The binder covered a surface formed by the ends of two helices and the loops leading out of them, where small side chains, leucines and exposed backbone lay beside a glutamate. This surface belonged to a DsrE family protein from Sphingosinicellaceae, and the binder was a nanobody. The structures and binding effects described here, however believable, were computed and never measured.

Target sequence: MPGLLLIVTDTGGERFNAAMELAAATAALGRPVALLLRGPAILDLARKPVADALSTLHELGAHIAACQTAMATHHLAADQLPDGVEPLGMIAFLSGRSDWQTLLI

Starting nanobody: DVQLVESGGGLVHPGGSLRLSCAASGRGVRIYPMGWFRQAPGKDREFVAAITRRGRKTYYADSVQGRFTISRDNDKNSVYLQMNSLKPEDTAVYYCAAYGTSIYSSRGEFKRYWGRGTQVTVSS

Modelled complex:
């Protein structure tokens, strides 16, 4: 079943808020949702608006990942990730999802 | 390995109320968000309501917003749908569902489980 795949580059502003609303609705409707934070966006995992949005998606059954390259660049260890966020490389994250709807935000 | 059994359906007059229950069992039953879907004769199965794994947020189709309330009791592994102000258009088989990406899968494999359904008939 094709799902919704989000690659998050920026957690600021209305575009991120709208993407989180879309992802939550998609998951609630019973479709697969996967989200990867990459680059400097992984530094925002501790910010409350971001953490709250991701917690909601995790509770709705979304797959949430932090880019391993970004973690290495910013010295973020796996044990520093919030519950429900796994370290994963971009290739592994995309594997088997070529027919999904992809949004870069 | 999640099993879902719905109950509480029946015949009710317009304006009436019913409370549906869904008993969940099996491995990992508490790790899924849960929802209700319905299917009227000759129509596709449609979304009614969903509730997050811990019950902190709820979602509703526009057609039932304000009339239906989804809730869950994780101690009893049960999900409920309180249906008020029922209309003939609500007549359908109602299905409980559990679905989401398994947090124990290395790739986050999506799973979906359905109950057998319970008939709700709203008629004069």
């Amino acid at each position: 079943m094709p799902g919704l795949l989000l690659i998050v580059t920026d957690t600021g502003g209305e575009r991120f808020n709208a993407a989180m609303e879309l992802a939550a609705a998609t998951a609630a409707l019973g479709r697969p949702v996967a989200l990867l934070l990459r680059g400097p966006a992984i530094l925002d995992l501790a910010r409350k608006p971001v953490a709250d949005a991701l917690s909601t998606l995790h509770e709705l059954g979304a797959h949430i990942a932090a880019c391993q390259t970004a973690m290495a660049t910013h010295h973020l260890a796996a044990d520093q990730l919030p519950d429900g966020v796994e370290p994963l490389g971009m290739i592994a994250f995309l594997s088997g999802r070529s027919d999904w709807q992809t949004l870069l935000i | 390995d999640v099993q879902l059994v719905e109950s509480g359906g029946g015949l009710v007059h317009p304006g009436g109320s019913l409370r549906l229950s869904c008993a969940a069992s099996g491995r990992g039953v508490r790790i899924y968000p849960m929802g209700w879907f319905r299917q009227a004769p000759g129509k596709d199965r449609e979304f009614v309501a969903a509730i997050t794994r811990r019950g902190r947020k709820t979602y509703y189709a526009d057609s039932v917003q304000g009339r239906f309330t989804i809730s869950r009791d994780n101690d009893k592994n049960s999900v409920y749908l309180q249906m008020n102000s029922l209309k003939p258009e609500d007549t359908a088989v109602y299905y409980c569902a559990a679905y989401g990406t398994s947090i124990y899968s290395s790739r986050g494999e999506f799973k979906r489980y359905w109950g057998r359904g319970t008939q709700v008939t709203v008629s004069s």

Residues are numbered sequentially along each chain, not by an antibody scheme. At the start, the nanobody's second binding loop, CDR2, gathered around target Glu59, while Pro33 of CDR1 lay against target Leu60 and Gly61. CDR3 hydrogen-bonded to the target backbone at Ala28, Gly30, Gly61 and Ser95, and framework Phe47 rested on target Leu29.

## Mutant 1

Changing Thr52 to Leu and Arg53 to Ser in CDR2 made the modelled interaction far weaker than in the starting design. Thr52 had hydrogen-bonded to target Glu59, and Arg53 to target His58. The mutant could not be placed reliably, perhaps because leucine lacks a hydroxyl and serine lacks arginine's reach. The starting sequence remained the working design.

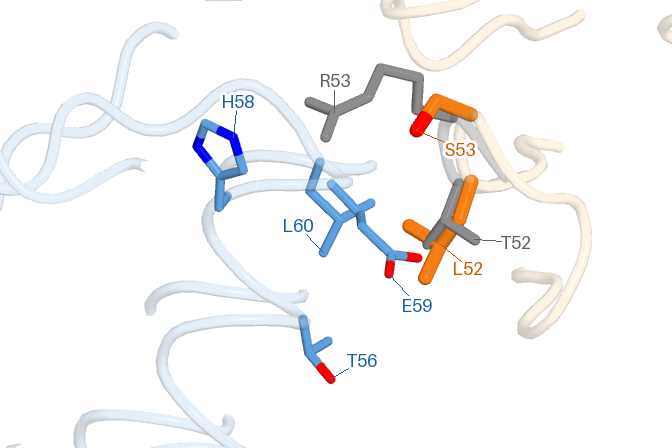
Thr52 to Leu and Arg53 to Ser, with old side chains in gray, new ones in orange, and target Thr56, His58, Glu59 and Leu60 in blue. Dashes in these pictures mark polar contacts in a single prediction; only those that persist from model to model count as bonds in the text.

## Mutant 2

With Ala50 to Ile, Arg53 to His and Phe110 to Leu, the nanobody scored far below the working design. In CDR2, Ala50 had touched target Ala28 and Arg53 had bonded to target His58, while Phe110 of CDR3 had covered target Arg31 and Pro32. No dependable complex emerged to distinguish possible crowding by isoleucine from the loss of those contacts.

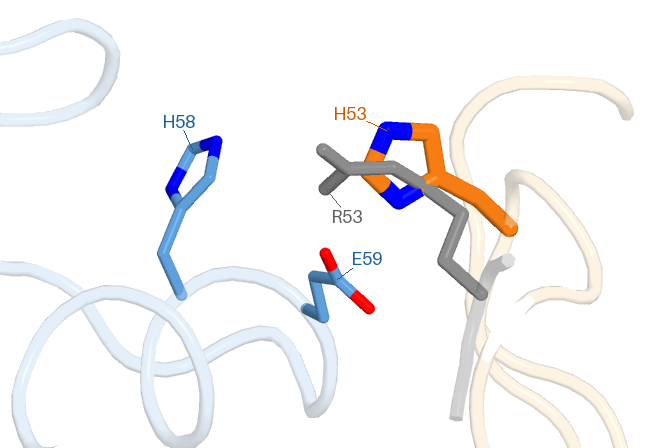
Arg53 to His beside target His58 and Glu59.

## Mutant 3

Pro33 to Ala with Arg112 to Gln was predicted to impair binding severely. The proline ring had lain against target Leu60 and Gly61, and Arg112 of CDR3 had bonded to the backbone of target Gly30. Both side chains became smaller, but the mutant's position was uncertain and neither could be singled out.

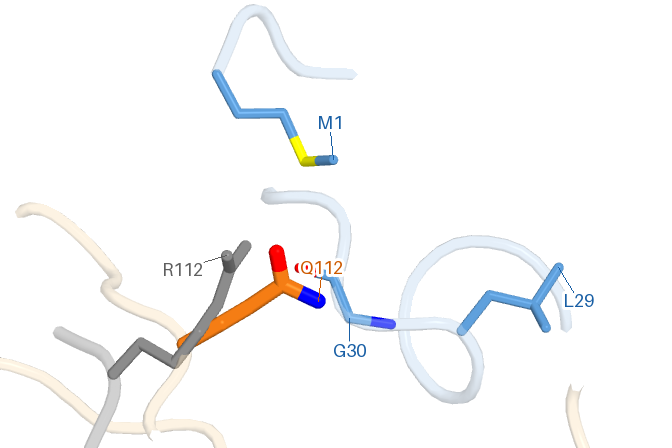
Arg112 to Gln near target Met1, Leu29 and Gly30.

## Mutant 4

Computed binding went down sharply with Pro33 to Ala, Arg107 to Thr and Phe110 to Tyr. Arg107 of CDR3 had bonded to the backbone of target Ser95, close to the like charge of target Arg97. Threonine might have eased that repulsion, but with the packing residues at 33 and 110 also altered, no convincing binding mode was found.

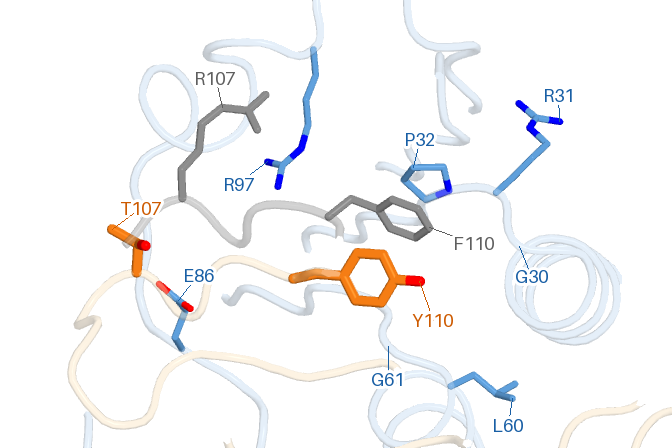
Phe110 to Tyr and Arg107 to Thr, with target residues including Gly30, Arg31, Pro32 and Arg97.

## Mutant 5

The CDR2 combination of Ala50 to Lys, Thr52 to Glu and Arg56 to Asn was far inferior by the score. It put a long, charged side chain where a methyl group had met target Ala28, and an acid where threonine had bonded to target Glu59, which Arg56 had only grazed. Repulsion between the glutamates was plausible, though no trustworthy structure showed it.

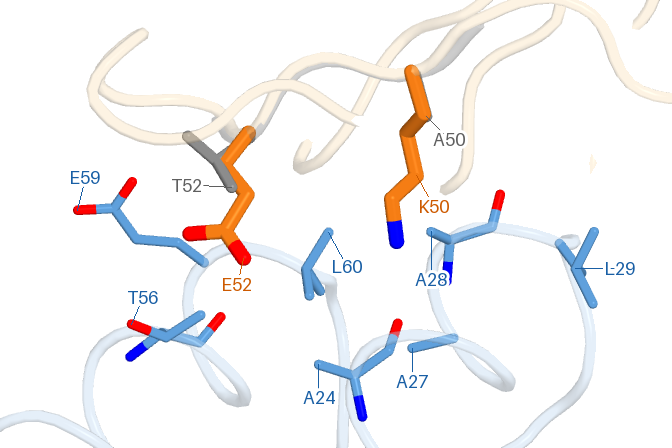
Thr52 to Glu and Ala50 to Lys, laid onto the working design's pose near target Ala28, Leu29, Glu59 and Leu60.

## Mutant 6

After Arg54 to Ser and Phe110 to Tyr, the modelled interaction got stronger. Ser54 in CDR2 kept the backbone hydrogen bond to target Glu59 and replaced arginine's packing with a side-chain bond to the same residue. Tyr110 still covered target Arg31 and Pro32, and also bonded to the backbone of target Gly30. Each new hydroxyl thus seemed to find a partner, and either could have supplied the gain. Both mutations entered the working design.

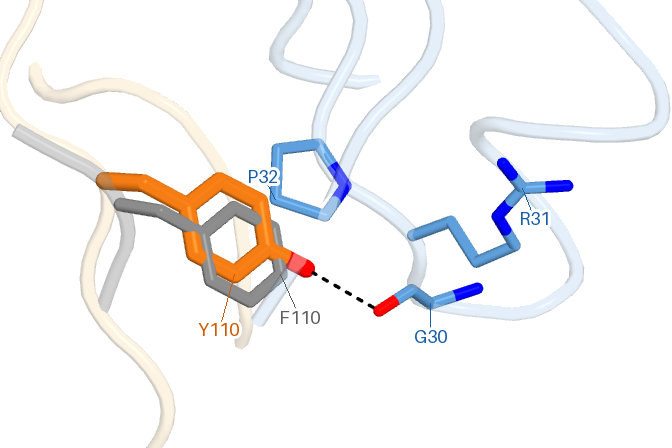
Phe110 to Tyr against target Gly30, Arg31 and Pro32.

## Mutant 7

Pro33 to Ala together with Tyr99 to Trp scored far below the new working design. Ala33 touched target Leu60 and made a backbone bond to target Glu59, but left target Gly61. In CDR3, Trp99 stayed on target Gly30 without tyrosine's bond to the target Ala28 backbone. Some packing appeared elsewhere, yet binder Arg53, Lys57 and Thr101 lost hydrogen bonds, suggesting a cost spread across the interface.

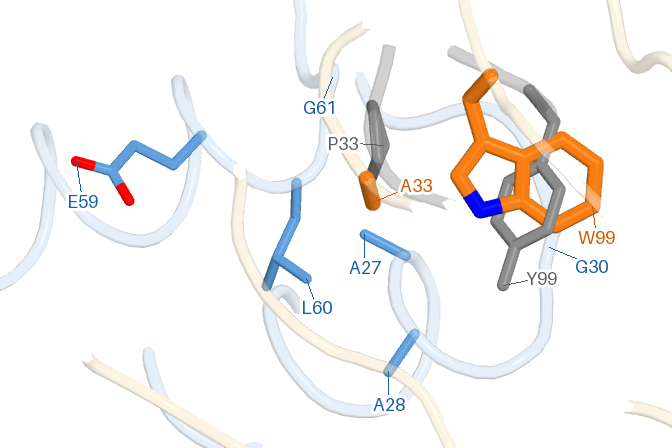
Tyr99 to Trp and Pro33 to Ala among target Ala27, Ala28, Gly30, Glu59, Leu60 and Gly61.

## Mutant 8

Ser106 to Gly, Gly108 to Ala and Arg112 to Gln, all in CDR3, were predicted to improve binding. Position 106 had no lasting target contact before or after. Ala108 settled against target His63, which glycine had only brushed. Gln112 preserved the bond to the target Gly30 backbone and, along with binder Tyr110, gained contact with target Met1. This added packing may have explained the result, and all three mutations were carried forward.

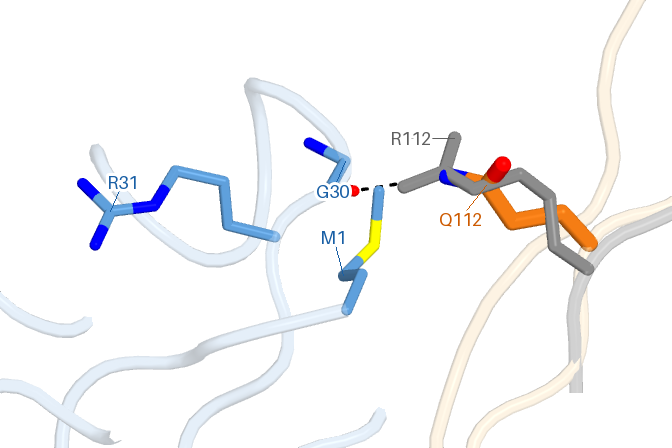
Arg112 to Gln beside target Met1, Gly30 and Arg31.

## Mutant 9

With Thr52 to Ser and Gly100 to Arg, computed binding went down. Serine kept the hydrogen bond to target Glu59 but, lacking threonine's methyl group, no longer touched target Leu60. Arg100 in CDR3 lay against target Gly61, where glycine had made little contact. Either the lost nonpolar contact or the added bulk could have been responsible.

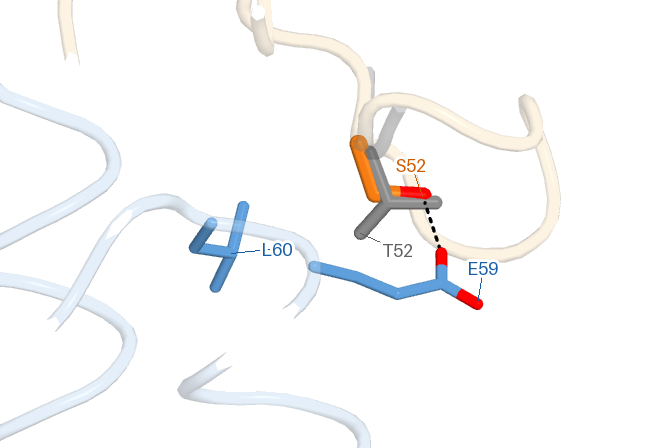
Thr52 to Ser next to target Glu59 and Leu60.

## Mutant 10

The mutant bearing Tyr59 to Glu, Ile103 to Arg and Tyr110 to Asp was greatly inferior by the score. Tyr59 of CDR2 had covered target Ala24, Ala28 and Leu60, and Tyr110 target Met1, Arg31 and Pro32, whereas Ile103 of CDR3 had scarcely reached target Glu86. No reliable arrangement was predicted. Carboxylates, which are costly to remove from water, probably made poor substitutes for the rings.

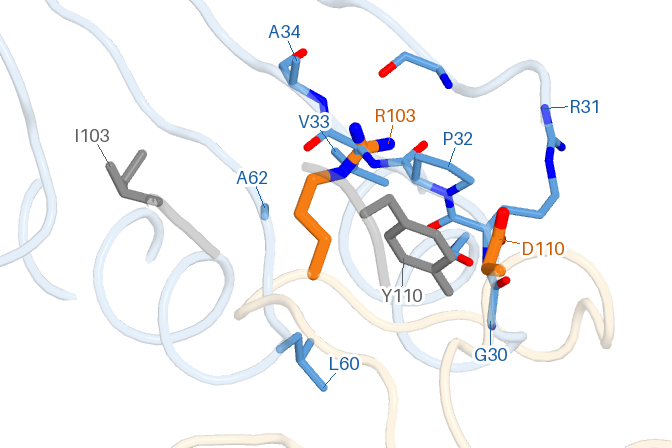
Tyr110 to Asp and Ile103 to Arg, laid onto the working design's pose, with target residues including Gly30, Arg31, Pro32 and Val33.

## Mutant 11

Tyr59 to Arg, Tyr99 to Arg and Tyr110 to Ser left the modelled interaction much weaker. These tyrosines had covered the target around Ala28, Gly30 and Pro32, with Tyr99 and Tyr110 also bonding to its backbone. The mutant found no well-defined position, consistent with a need for aromatic packing there, though the separate losses could not be weighed.

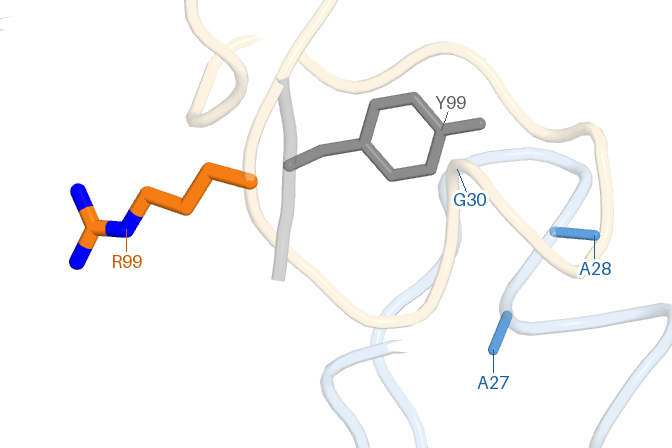
Tyr99 to Arg, superimposed on the working design's pose by target Ala27, Ala28 and Gly30.

## Mutant 12

Computed binding fell steeply after Arg53 to Leu, Arg56 to Gln and Thr101 to Ile. Leu53 still touched target Glu59 but lost the hydrogen bonds to it and to target His58. Arg56 had by now formed a salt bridge with target Glu59 and a bond to target Ser55, and neutral glutamine kept neither. Ile101 in CDR3 stayed on target His63 without threonine's bonds to target Gly61. Packing alone apparently could not replace this polar network.

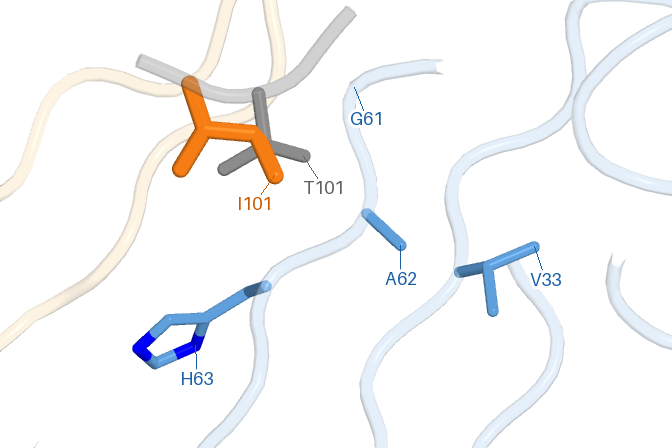
Thr101 to Ile with target Val33, Gly61, Ala62 and His63.

## Mutant 13

Combining Pro33 to Ala, Ser54 to Arg and Tyr110 to Asn was predicted to impair binding greatly. It removed the proline ring from target Leu60 and Gly61, the serine hydroxyl from target Glu59, and the aromatic ring from target Arg31 and Pro32. Asparagine was probably too small to stand in for tyrosine, but the complex was too uncertain to tell.

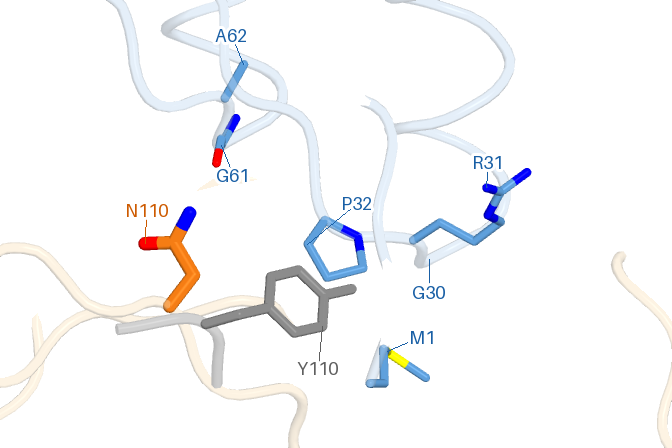
Tyr110 to Asn, laid onto the working design's pose, with target residues including Met1, Gly30, Arg31 and Pro32.

## Mutant 14

Tyr59 to Leu paired with Tyr99 to Trp scored far below the working design. Leu59 retained contact with target Ala28 but lost target Ala24 and Leu60. Trp99 kept the packing on target Ala28 and Gly30, and bonded to the target backbone at Ala27 and Leu60 instead of Ala28. Since tryptophan remained well engaged, the smaller side chain at binder position 59 seemed the likelier cause.

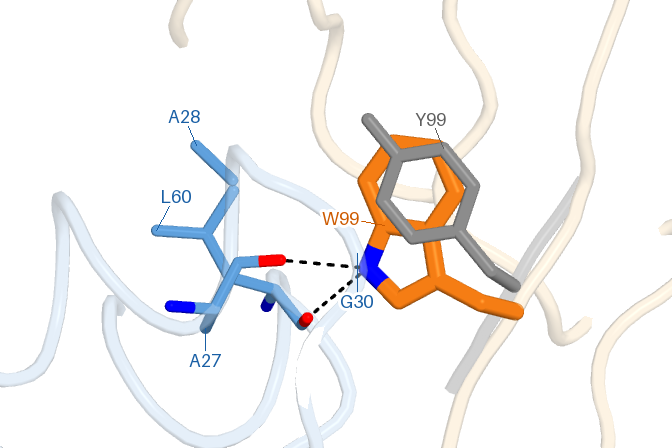
Tyr99 to Trp amid target Ala27, Ala28, Gly30 and Leu60.

## Mutant 15

With Pro33 to Leu, Gly100 to Leu and Thr101 to Arg, the modelled interaction became far weaker. The nanobody shifted, bringing Leu33 onto target Ala28 and leaving Leu100 without a stable partner. Arg101 bonded to the target backbone at Gly61 and Ala62 but gave up target His63. Despite new contacts elsewhere, binder Ala50 left target Ala28 and binder Arg53 left target Glu59, suggesting that the larger side chains did not fit the original seating.

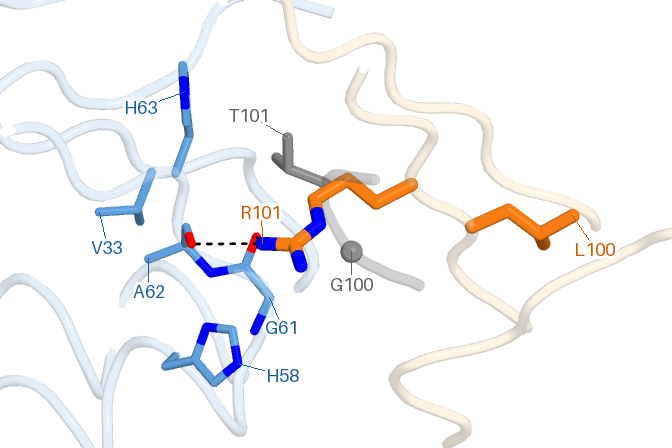
Thr101 to Arg and Gly100 to Leu, with target Val33, His58, Gly61, Ala62 and His63.

## Mutant 16

Pro33 to Ala, Tyr99 to Trp and Ser102 to Ile together scored above the working design and were carried forward. Ala33 kept contact with target Leu60, though not Gly61. Trp99 lay on target Ala28 and Gly30 and bonded to the target backbone at Ala27 and Leu60, spanning both helix ends. Binder Arg56 gained a bond to target Thr56 as binder Lys57 lost its packing there.

The mutations at 33 and 99 had fared very poorly in mutant 7, which lacked both Ile102 and the changes of mutant 8. The surrounding CDR3 sequence therefore appeared to matter. Position 102 had no persistent target contact in either form, so the contacts did not explain any part it played.

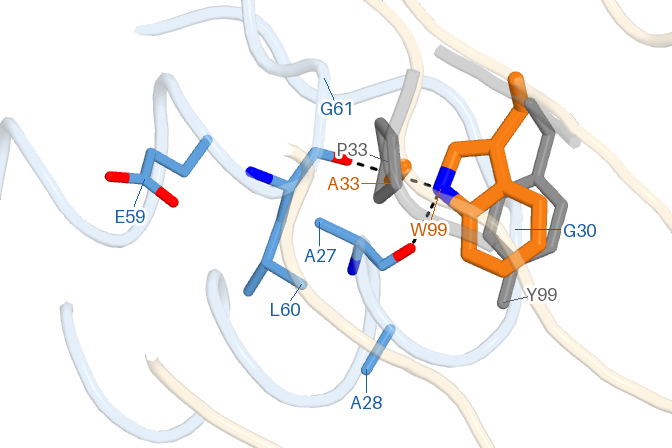
Tyr99 to Trp and Pro33 to Ala, shown with target Ala27, Ala28, Gly30, Glu59, Leu60 and Gly61.

## Mutant 17

Gly55 to Val and Gly106 to Tyr sent computed binding far down. Gly55 in CDR2 had only skimmed target Glu59, and Gly106 in CDR3 target Leu88, so lost contacts hardly explained why the mutant had no clear placement. The loops may have needed small or flexible residues at one or both sites.

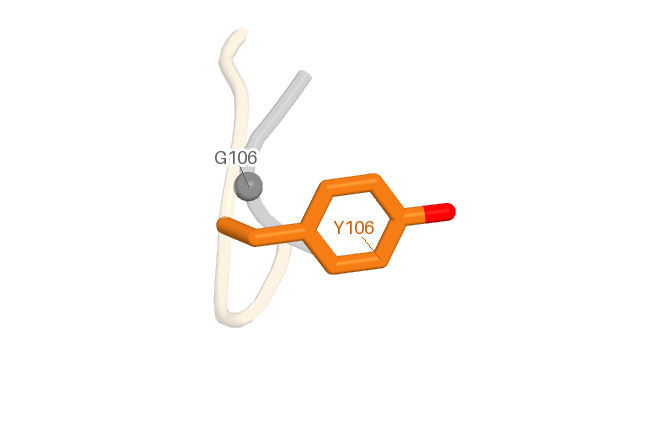
Gly106 to Tyr, laid onto the working design's pose, with no target residue close enough to be drawn.

## Mutant 18

The set of Arg53 to Gly, Arg56 to Ser and Gly100 to Pro proved far inferior by the score. Gly53 kept the backbone bond to target Glu59 but lost target His58, and Ser56 offered target Glu59 a hydrogen bond in place of a salt bridge. Pro100 made no consistent contact, while neighbouring Thr101 lost its backbone pairing with target Gly61 and its contact with target His63, possibly because proline distorted the loop.

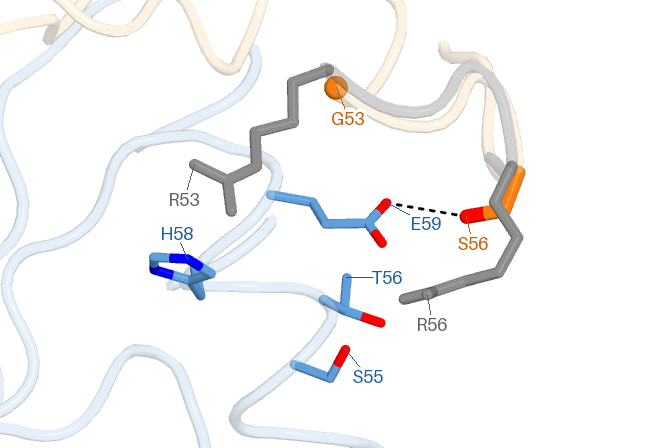
Arg56 to Ser and Arg53 to Gly near target Ser55, Thr56, His58 and Glu59.

## The resulting design

Mutant 16 was the best design overall and scored far above the start. It carried Pro33 to Ala, Arg54 to Ser, Tyr99 to Trp, Ser102 to Ile, Ser106 to Gly, Gly108 to Ala, Phe110 to Tyr and Arg112 to Gln.

Final sequence: DVQLVESGGGLVHPGGSLRLSCAASGRGVRIYAMGWFRQAPGKDREFVAAITRSGRKTYYADSVQGRFTISRDNDKNSVYLQMNSLKPEDTAVYYCAAWGTIIYSGRAEYKQYWGRGTQVTVSS

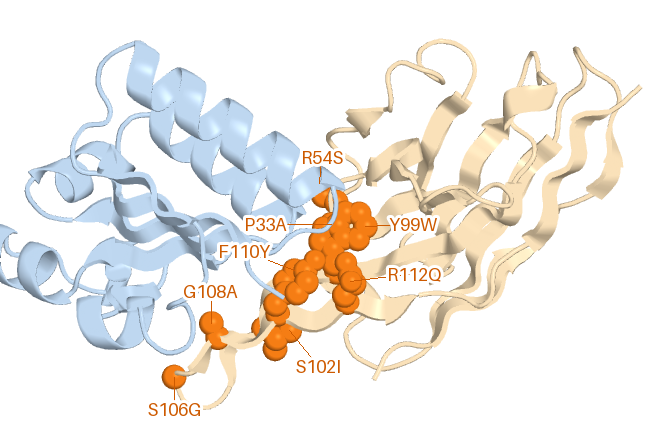
The whole final complex, with the target in pale blue, the binder in pale orange and the side chains that differ from the start as orange spheres.

The predictions favored a binder that surrounded target Glu59 with hydrogen-bond donors and positive charge: hydroxyls from Thr52 and Ser54, a salt bridge from Arg56, and backbone pairing from Arg53, which also reached target His58. Over the target's alanines, Leu60 and the Gly30 loop, they favored aromatic rings at binder positions 59, 99 and 110, the last two able to bond to exposed backbone. Binder Thr101 and Gln112 supplied further bonds to that backbone, while small side chains at 33, 50 and 108 fitted close against the surface. Ala33 with Trp99 was favored only alongside other CDR3 changes.

The predictions disfavored designs that traded the aromatic rings for charged or smaller residues, stripped donors from around target Glu59 and Gly61, or added bulk at binder positions 33, 50, 55, 100 or 106. Because the mutations came in groups, these preferences were better supported for the interface as a whole than for any single position.